Antibody mutants against an actinomycete SDR oxidoreductase

The target was an SDR family NAD(P)-dependent oxidoreductase from Actinomycetes, possibly just one domain of it.

Target sequence: MTRTVLVTGGGTGIGRAVAERFAAAGDTVVVTGRRREPLERTAKELGDRVSALVCDSTDADSLTAALPELPARIDVLVNNAGGNTDLDTVG

Starting antibody Fv, numbered sequentially along each chain: VH: EVQLLESGGGLEQPGGSLRLSCVVSGFTLSYHSMNWVRQAPGKGLEWVAIIYNDGDTKYHADSVKGRFTISRDDSKNTLFLQMNNLRAEDTAVYYCTTGRNYFGVRIFDFWGQGTLVTVSS VL: DIVMTQSPLSLPVSPGEPASISCRSTQSLLKNNRNFLDWYLQKPGQSPQLLIYLASRRDSGVPDRFSGSGSGTYFTLKISRVEAEDFGVYYCVQSLHYPVTFGQGTKLEIK

This is the structural model for those sequences.
Amino acid sequence: MTRTVLVTGGGTGIGRAVAERFAAAGDTVVVTGRRREPLERTAKELGDRVSALVCDSTDADSLTAALPELPARIDVLVNNAGGNTDLDTVG
Amino acid sequence: EVQLLESGGGLEQPGGSLRLSCVVSGFTLSYHSMNWVRQAPGKGLEWVAIIYNDGDTKYHADSVKGRFTISRDDSKNTLFLQMNNLRAEDTAVYYCTTGRNYFGVRIFDFWGQGTLVTVSS
Amino acid sequence: DIVMTQSPLSLPVSPGEPASISCRSTQSLLKNNRNFLDWYLQKPGQSPQLLIYLASRRDSGVPDRFSGSGSGTYFTLKISRVEAEDFGVYYCVQSLHYPVTFGQGTKLEIK
């Protein structure tokens, strides 16, 4: 069963590179960020396994409110929005 | 810049064959499922076929099933449509376009410029 | 097959006026709280381009004068003020079931 991975700050830079690596490994990836245009461009370019979720990834309530637009379960959280990339498992 | 460029269209007789190609640039083809969509002159759009990026899953419209085969060569960033046993009703501009993402929320994000196929006796 | 029916098929409008196009499907396009209904514009001599996906979400770069609404079997595309670049043929598309099916098209043309 493939994992669902959430990458914060995934529209550019390191976050985009992380999203690409997870997607290439066969994972389903959601990239988040505040700016619609770079985020959606990343999702379109990185292919079928990557989807964009425009939201404020530094606000847990904003993320929680946005999750119903995607599968209810996130298996891995990559927190990239604060400048460090952390890997975490979400049950 | 994303570009999809179709080629291989032309004039054929009923019963003939053509092979269409779509060369992509600006993204990696192997990340995407891909479609062919056609448009008969003066008419609307008609979906023809999809091939998934798992290398093997394909669906074809009933109107072309058994006659057309979608395929891909990811190493060459090229999508193909093999068109056999052509009929007059296959006359159309053929577009390659991107497929559905895994969550199912987007389809046809990028389109080529199309290549014209004319089937006439 | 899911049949998509657009109305009107021809819509003459002057620049600056609003426009509204409807799309009806023979089956519900709602699944998992998402409507699998998209809108495309084909300008004269060009390939189709995505405007609206999931009934109401504008694609990146699409002006906010375009809006989509509706759910289930009935959907509407509205242009609050038509501009010269908006003329062409508009298609709705359902993508919930294979075969993927298009509406007949609505030609937005200068009155």

All structures and binding effects here are computed estimates that only experiments could confirm.

1. The first mutant combined heavy-chain Tyr102→His / light-chain Ser95→Thr. Tyr102, in CDR-H3, had packed against target Asp48 and Arg49 and shared a backbone hydrogen bond with Asp48, while Ser95, in CDR-L3, had no steady contact. When both were introduced, predicted binding improved, and this mutant became the parent. His102 only grazed target Ser51 and Ala52, and Thr95 made no lasting contact. Heavy-chain His32, Asn53 and Arg100 gained packing against target Glu45, Asp48 and Ala43 respectively, while heavy-chain Phe103 left target Thr28. The interface may have settled better, but neither mutation could be credited alone.

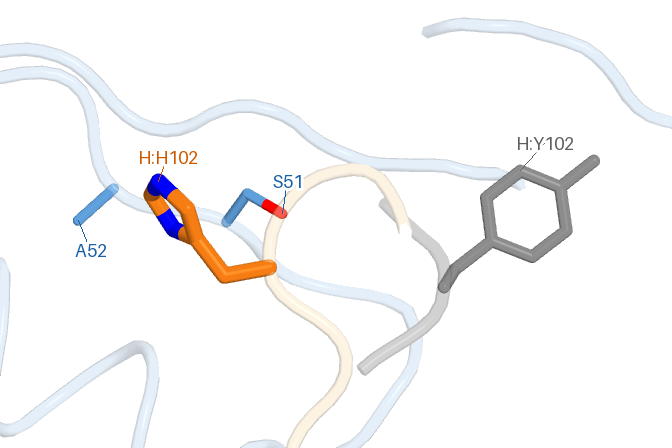
Heavy-chain Tyr102→His near target Ser51 and Ala52, with the old binder overlaid on the new pose, the old side chain gray, the new one orange and target residues blue. In every panel, a dashed line is a polar contact in that particular model; the text counts only contacts that most of the models share.

2. Heavy-chain Asn53→Ile changed a CDR-H2 residue that had packed against target Asp48. The prediction classed it as affinity-enhancing, and it was carried into the parent. Ile53 lay against both Asp48 and Arg49. Even charged side chains have nonpolar stems, and the branched hydrocarbon probably covered these better than a polar amide had.

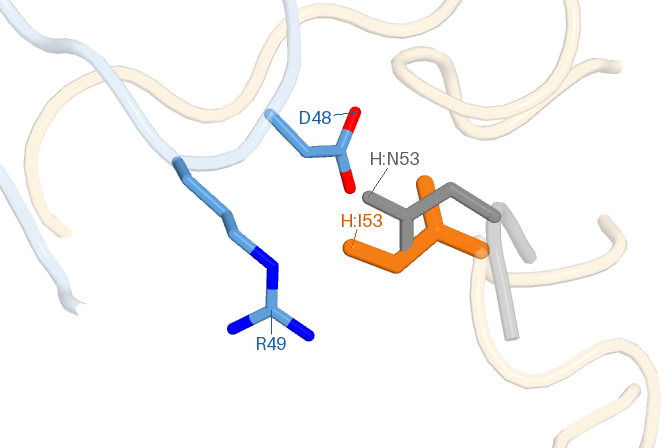
Heavy-chain Asn53→Ile beside target Asp48 and Arg49.

3. Heavy-chain Phe108→Leu altered a CDR-H3 residue with no steady target contact. According to the prediction, this mutant bound far better than the parent, which it replaced. Leu108 made no steady contact either. However, heavy-chain Arg100 gained a salt bridge to target Glu40, while also nearing the like-charged Lys44, and heavy-chain Val2 now packed against target Glu45. The effect was presumably indirect, with the smaller side chain letting the loop sit more favorably.

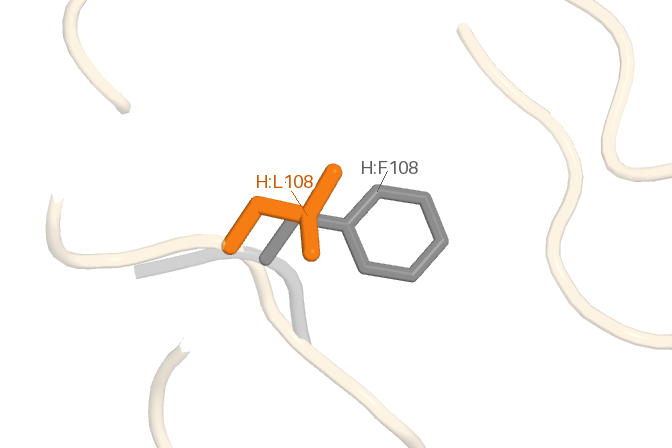
Heavy-chain Phe108→Leu, with no target residue close enough to be drawn.

4. Light-chain Asp59→Gly removed a CDR-L2 carboxylate that had formed a salt bridge with target Lys44 while lying near the negative Glu40. The computed affinity trailed far behind that of the parent, which was retained. Gly59 had no steady contact. Light-chain Ser60 and Gly61 picked up hydrogen bonds to target Glu37, but heavy-chain Asn101 lost its bond to the backbone of target Asp48. The salt bridge apparently outweighed any repulsion from Glu40, and glycine may also have loosened the loop.

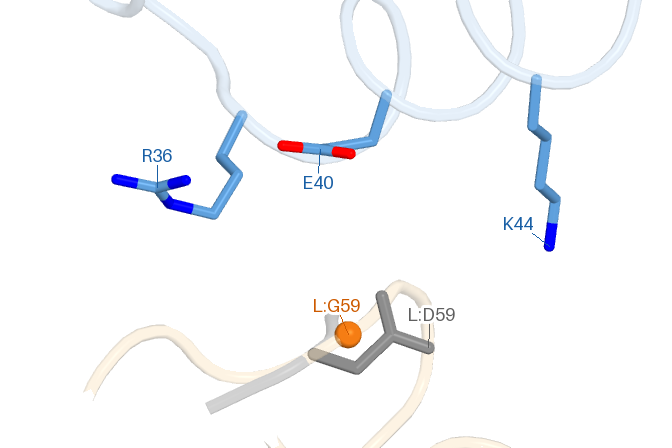
Light-chain Asp59→Gly with target Arg36, Glu40 and Lys44.

5. Heavy-chain Arg100→Leu / light-chain Ser60→Asn changed two partners of target Glu40. Arg100, in CDR-H3, had formed a salt bridge with it and packed against Ala43 and Lys44, while Ser60, in CDR-L2, had hydrogen-bonded to it through its own backbone. The pair seemed to hurt predicted binding badly and was dropped. The mutant could not be placed reliably on the target, so its contacts were unknown. Leucine cannot form a salt bridge, a plausible cause, although the two mutations were not separated.

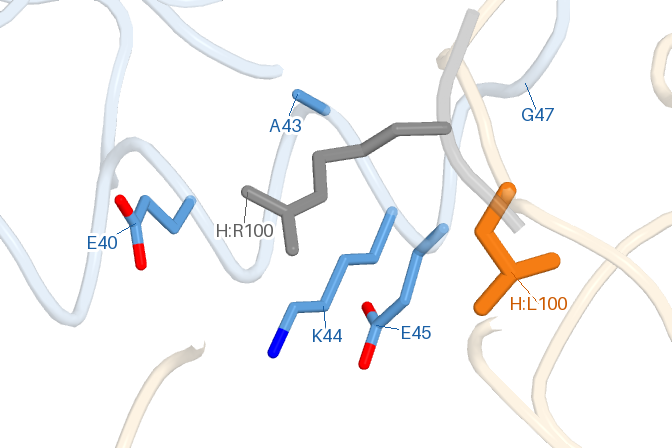
Heavy-chain Arg100→Leu, overlaid on the parent's pose, with target Glu40, Ala43, Lys44, Glu45 and Gly47.

6. Light-chain Leu54→Ser replaced a CDR-L2 residue that had no lasting contact with the target. With serine introduced, modelled binding weakened sharply, and the parent stood. Ser54 also lacked steady contacts, but heavy-chain Arg100 lost its salt bridge to target Glu40, and light-chain Arg57 came near the like-charged target Arg36. The leucine's bulk may have helped to position the surrounding loops.

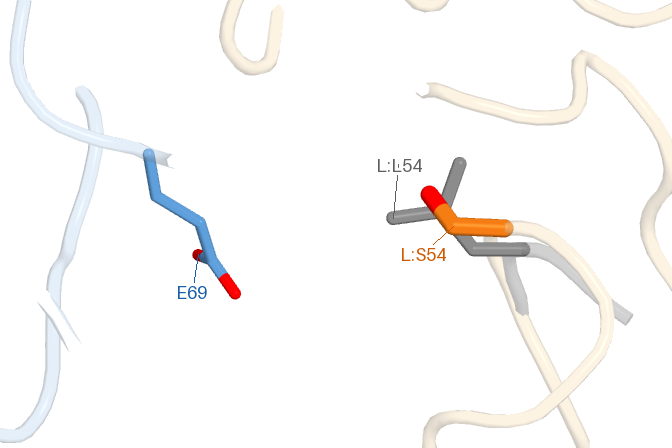
Light-chain Leu54→Ser with target Glu69.

7. Light-chain Arg58→Asn changed a CDR-L2 residue whose backbone had hydrogen-bonded to target Arg36. The prediction rated it roughly affinity-neutral, and the parent was kept. Asn58 merely brushed Arg36. Neither the positive charge nor that hydrogen bond therefore appeared essential, at least with a polar replacement.

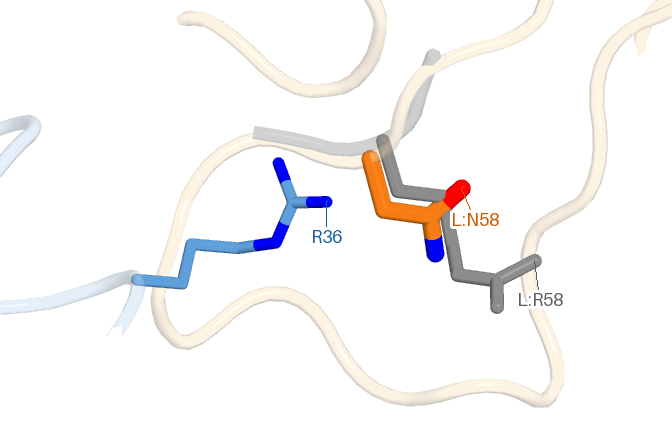
Light-chain Arg58→Asn beside target Arg36.

8. Light-chain Arg58→Leu put a hydrocarbon side chain at the same position, where the parent's backbone had bonded to target Arg36. According to the prediction, this mutant bound far worse than the parent, and it was discarded. Leu58 had no steady contact, and heavy-chain Val2 came away from target Glu45. Since asparagine had been tolerated without the hydrogen bond, the contacts did not fully explain the drop. A nonpolar group may have suited these charged surroundings poorly.

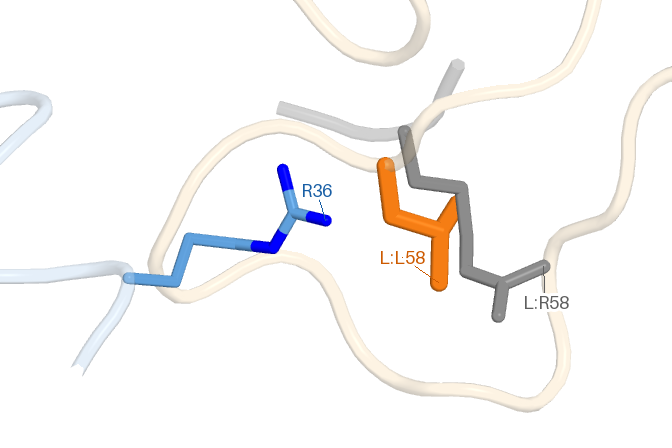
Light-chain Arg58→Leu beside target Arg36.

9. Heavy-chain Phe103→Tyr added a hydroxyl to a CDR-H3 residue that had packed against Val30 and Ser51 on the target's strands and bonded to Ser51 through its backbone. The predicted affinity fell well short of the parent's, so phenylalanine stayed. Tyr103 kept the packing but lost the hydrogen bond, and the salt bridge from heavy-chain Arg100 to target Glu40 disappeared. A hydroxyl is costly to bury without a partner, and accommodating it may have shifted the loop.

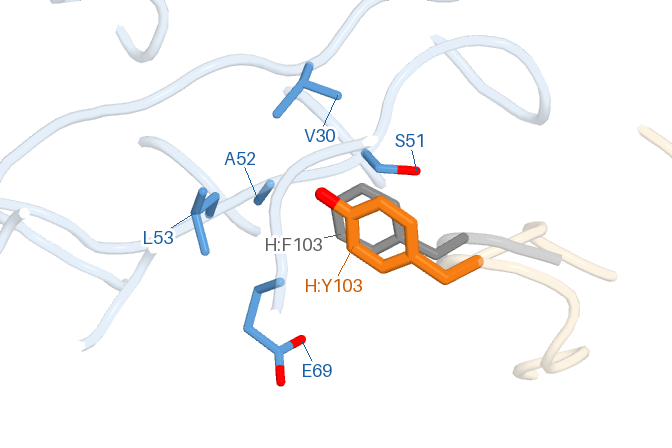
Heavy-chain Phe103→Tyr with target Val30, Ser51, Ala52, Leu53 and Glu69.

10. Heavy-chain Ser33→Gly / light-chain Arg58→Tyr altered CDR-H1 and CDR-L2 together. Ser33 had hydrogen-bonded to target Asp48 through both backbone and side chain, and Arg58 to target Arg36 through its backbone. The combination appeared to hurt computed binding and was not adopted. Both backbone bonds survived, but the serine's side-chain bond was gone, as was the bond from light-chain Tyr53 to target Glu40. Either the missing hydroxyl or the new aromatic ring could have been responsible.

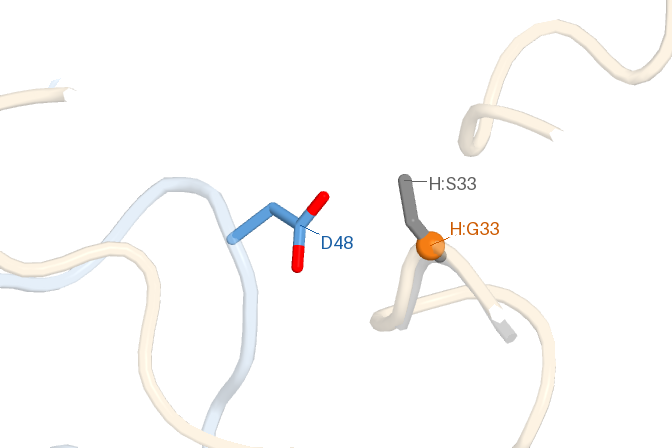
Heavy-chain Ser33→Gly beside target Asp48.

11. Heavy-chain Arg100→Gln removed the charge from the residue that had paired with target Glu40 and rested on Ala43 and Lys44. Once glutamine was introduced, predicted binding weakened greatly, and the parent remained. Gln100 preserved the packing but not the salt bridge, and light-chain Ser60 also lost its bond to Glu40. A new salt bridge from heavy-chain Asp109 to target Lys44 did not compensate. This single mutation suggested that the charge pair with Glu40 mattered, in keeping with the earlier mutant carrying Leu100.

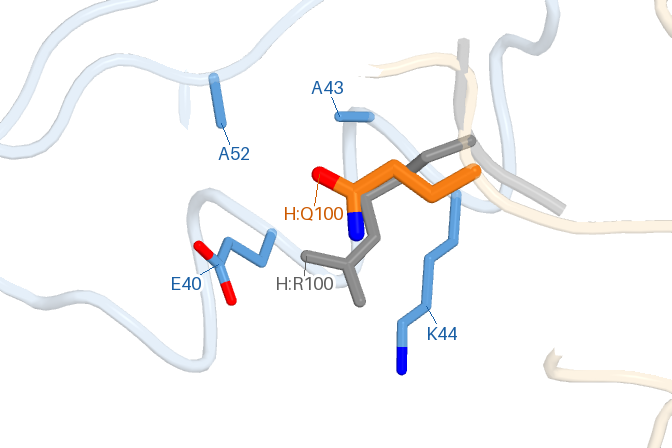
Heavy-chain Arg100→Gln with target Glu40, Ala43, Lys44 and Ala52.

12. Light-chain Arg58→Lys exchanged one basic side chain for another where the backbone had bonded to target Arg36. The calculation marked it as about affinity-neutral, leaving the parent in place. Lys58 retained the hydrogen bond. Like arginine and asparagine, lysine is strongly polar, which was probably what this position needed.

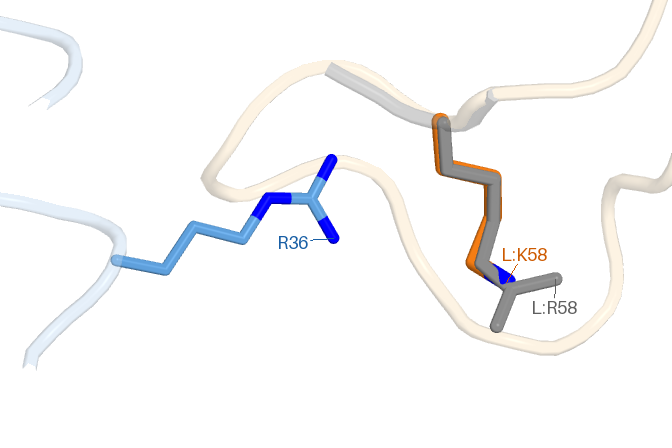
Light-chain Arg58→Lys beside target Arg36.

13. Heavy-chain Phe103→Ser removed the ring that had lain against target Val30 and Ser51. By the prediction, this mutant bound much worse than the parent, and it was set aside. Ser103 only skimmed target Ser51, Ala52 and Glu69, and both it and heavy-chain Asn101 lost their backbone bonds to Ser51. Serine was probably too small and polar to cover the patch and hold the loop against the strand.

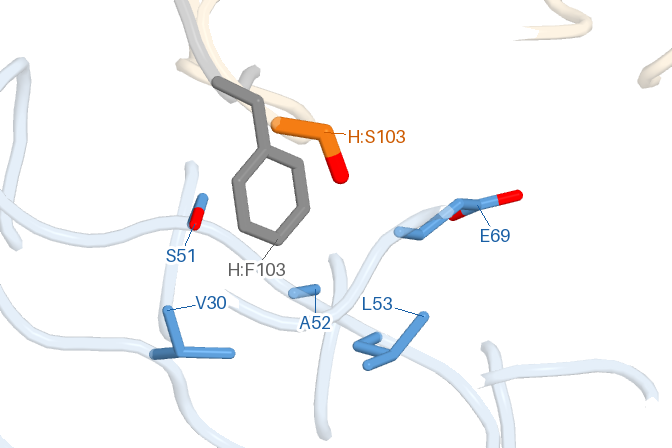
Heavy-chain Phe103→Ser with target Val30, Ser51, Ala52, Leu53 and Glu69.

14. Light-chain Arg58→Asp / Ser60→Gly changed two CDR-L2 residues whose backbones had bonded to target Arg36 and Glu40 respectively. The modelled affinity lagged far behind the parent's, and neither mutation was kept. Both bonds were lost, leaving only glancing contacts around Arg36, Glu37 and Glu40. Added negative charge near the glutamates, extra flexibility from glycine, or both may have unseated the loop.

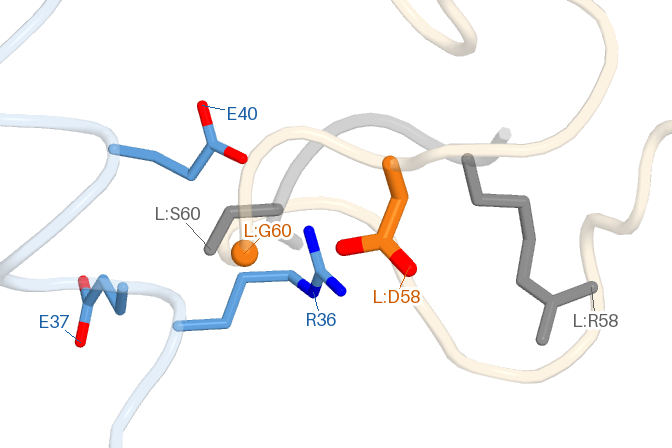
Light-chain Arg58→Asp / Ser60→Gly with target Arg36, Glu37 and Glu40.

15. Heavy-chain Ile53→Glu placed an acid where isoleucine had packed against target Asp48 and Arg49. The change seemed to hurt predicted binding severely, so isoleucine was retained. Glu53 packed against Arg49 and formed a salt bridge with it, but also sat near the negative Asp48. Repulsion and lost nonpolar cover probably outweighed the new pairing, consistent with isoleucine's earlier advantage over asparagine.

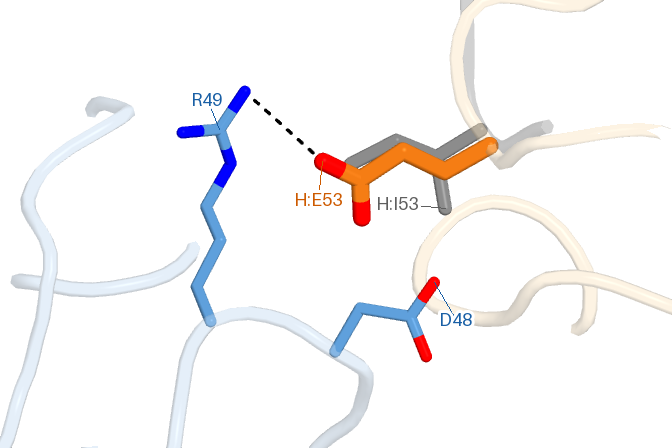
Heavy-chain Ile53→Glu beside target Asp48 and Arg49.

16. Heavy-chain Phe103→His substituted a smaller, polar ring for the one that had rested on target Val30 and Ser51. With histidine introduced, computed binding weakened substantially, and the parent was unchanged. His103 and heavy-chain His102 both hydrogen-bonded to the backbone of target Ala52, but the packing and the backbone bonds to Ser51 were lost. Together with tyrosine and serine, this suggested that the site preferred a large, wholly nonpolar side chain.

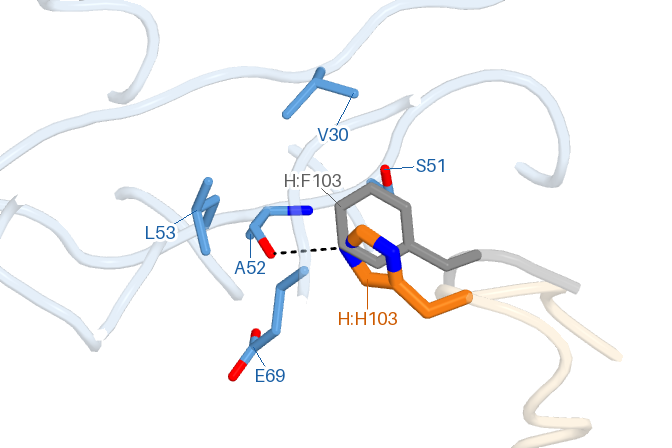
Heavy-chain Phe103→His with target Val30, Ser51, Ala52, Leu53 and Glu69.

17. Heavy-chain Phe110→Val shortened a CDR-H3 side chain that had packed against target Lys44. The prediction classed it as strongly affinity-reducing, and it was not carried forward. Val110 hardly reached Lys44, heavy-chain Val2 and His32 lost their packing against target Glu45, and heavy-chain Tyr31 lost its packing against target Glu20. The broad ring had probably supported the lysine's hydrocarbon stem and helped to seat the heavy chain.

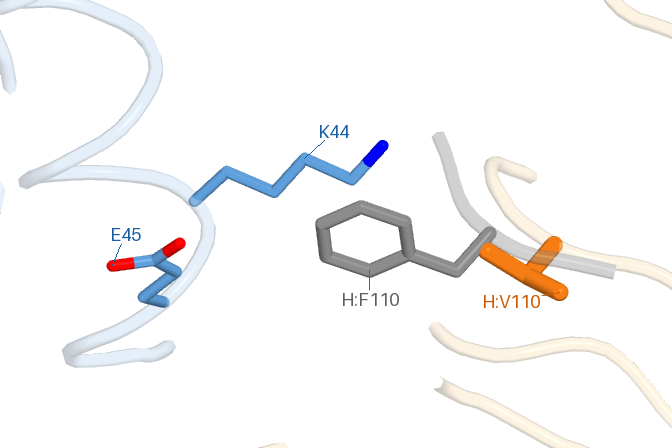
Heavy-chain Phe110→Val with target Lys44 and Glu45.

The best design overall was the third mutant, carrying heavy-chain Asn53→Ile / Tyr102→His / Phe108→Leu and light-chain Ser95→Thr. It was predicted to bind far better than the starting antibody, with a confidently modelled interface.

Final sequence: VH: EVQLLESGGGLEQPGGSLRLSCVVSGFTLSYHSMNWVRQAPGKGLEWVAIIYIDGDTKYHADSVKGRFTISRDDSKNTLFLQMNNLRAEDTAVYYCTTGRNHFGVRILDFWGQGTLVTVSS VL: DIVMTQSPLSLPVSPGEPASISCRSTQSLLKNNRNFLDWYLQKPGQSPQLLIYLASRRDSGVPDRFSGSGSGTYFTLKISRVEAEDFGVYYCVQTLHYPVTFGQGTKLEIK

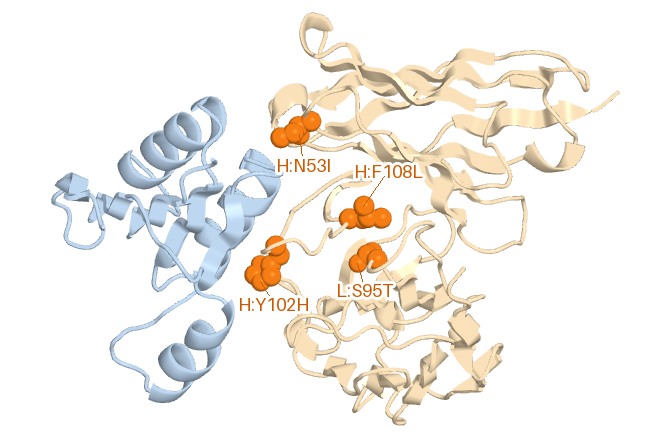
The whole final complex, with the target pale blue, the binder pale orange and side chains that differ from the start shown as orange spheres.

Against this target, the predictions favored a binder that engaged three neighboring sites. The helix bearing Glu40 and Lys44 called for complementary charges, namely heavy-chain Arg100 for the glutamate and light-chain Asp59 for the lysine, plus the broad ring of heavy-chain Phe110 against Lys44. The loop at Asp48 and Arg49 suited nonpolar cover from heavy-chain Ile53, alongside hydrogen bonds to Asp48 from heavy-chain Tyr31, Ser33 and Asn101. The strand patch at Val30 and Ser51 favored heavy-chain Phe103 over every replacement tried.

Away from direct contact, the predictions favored leucine at heavy-chain position 108 and light-chain position 54, while light-chain position 58 accepted arginine, lysine or asparagine. They argued against removing the two charge pairs at Glu40 and Lys44, placing an acid beside target Asp48, putting leucine at light-chain position 58, shrinking heavy-chain Phe110, or making heavy-chain position 103 more polar.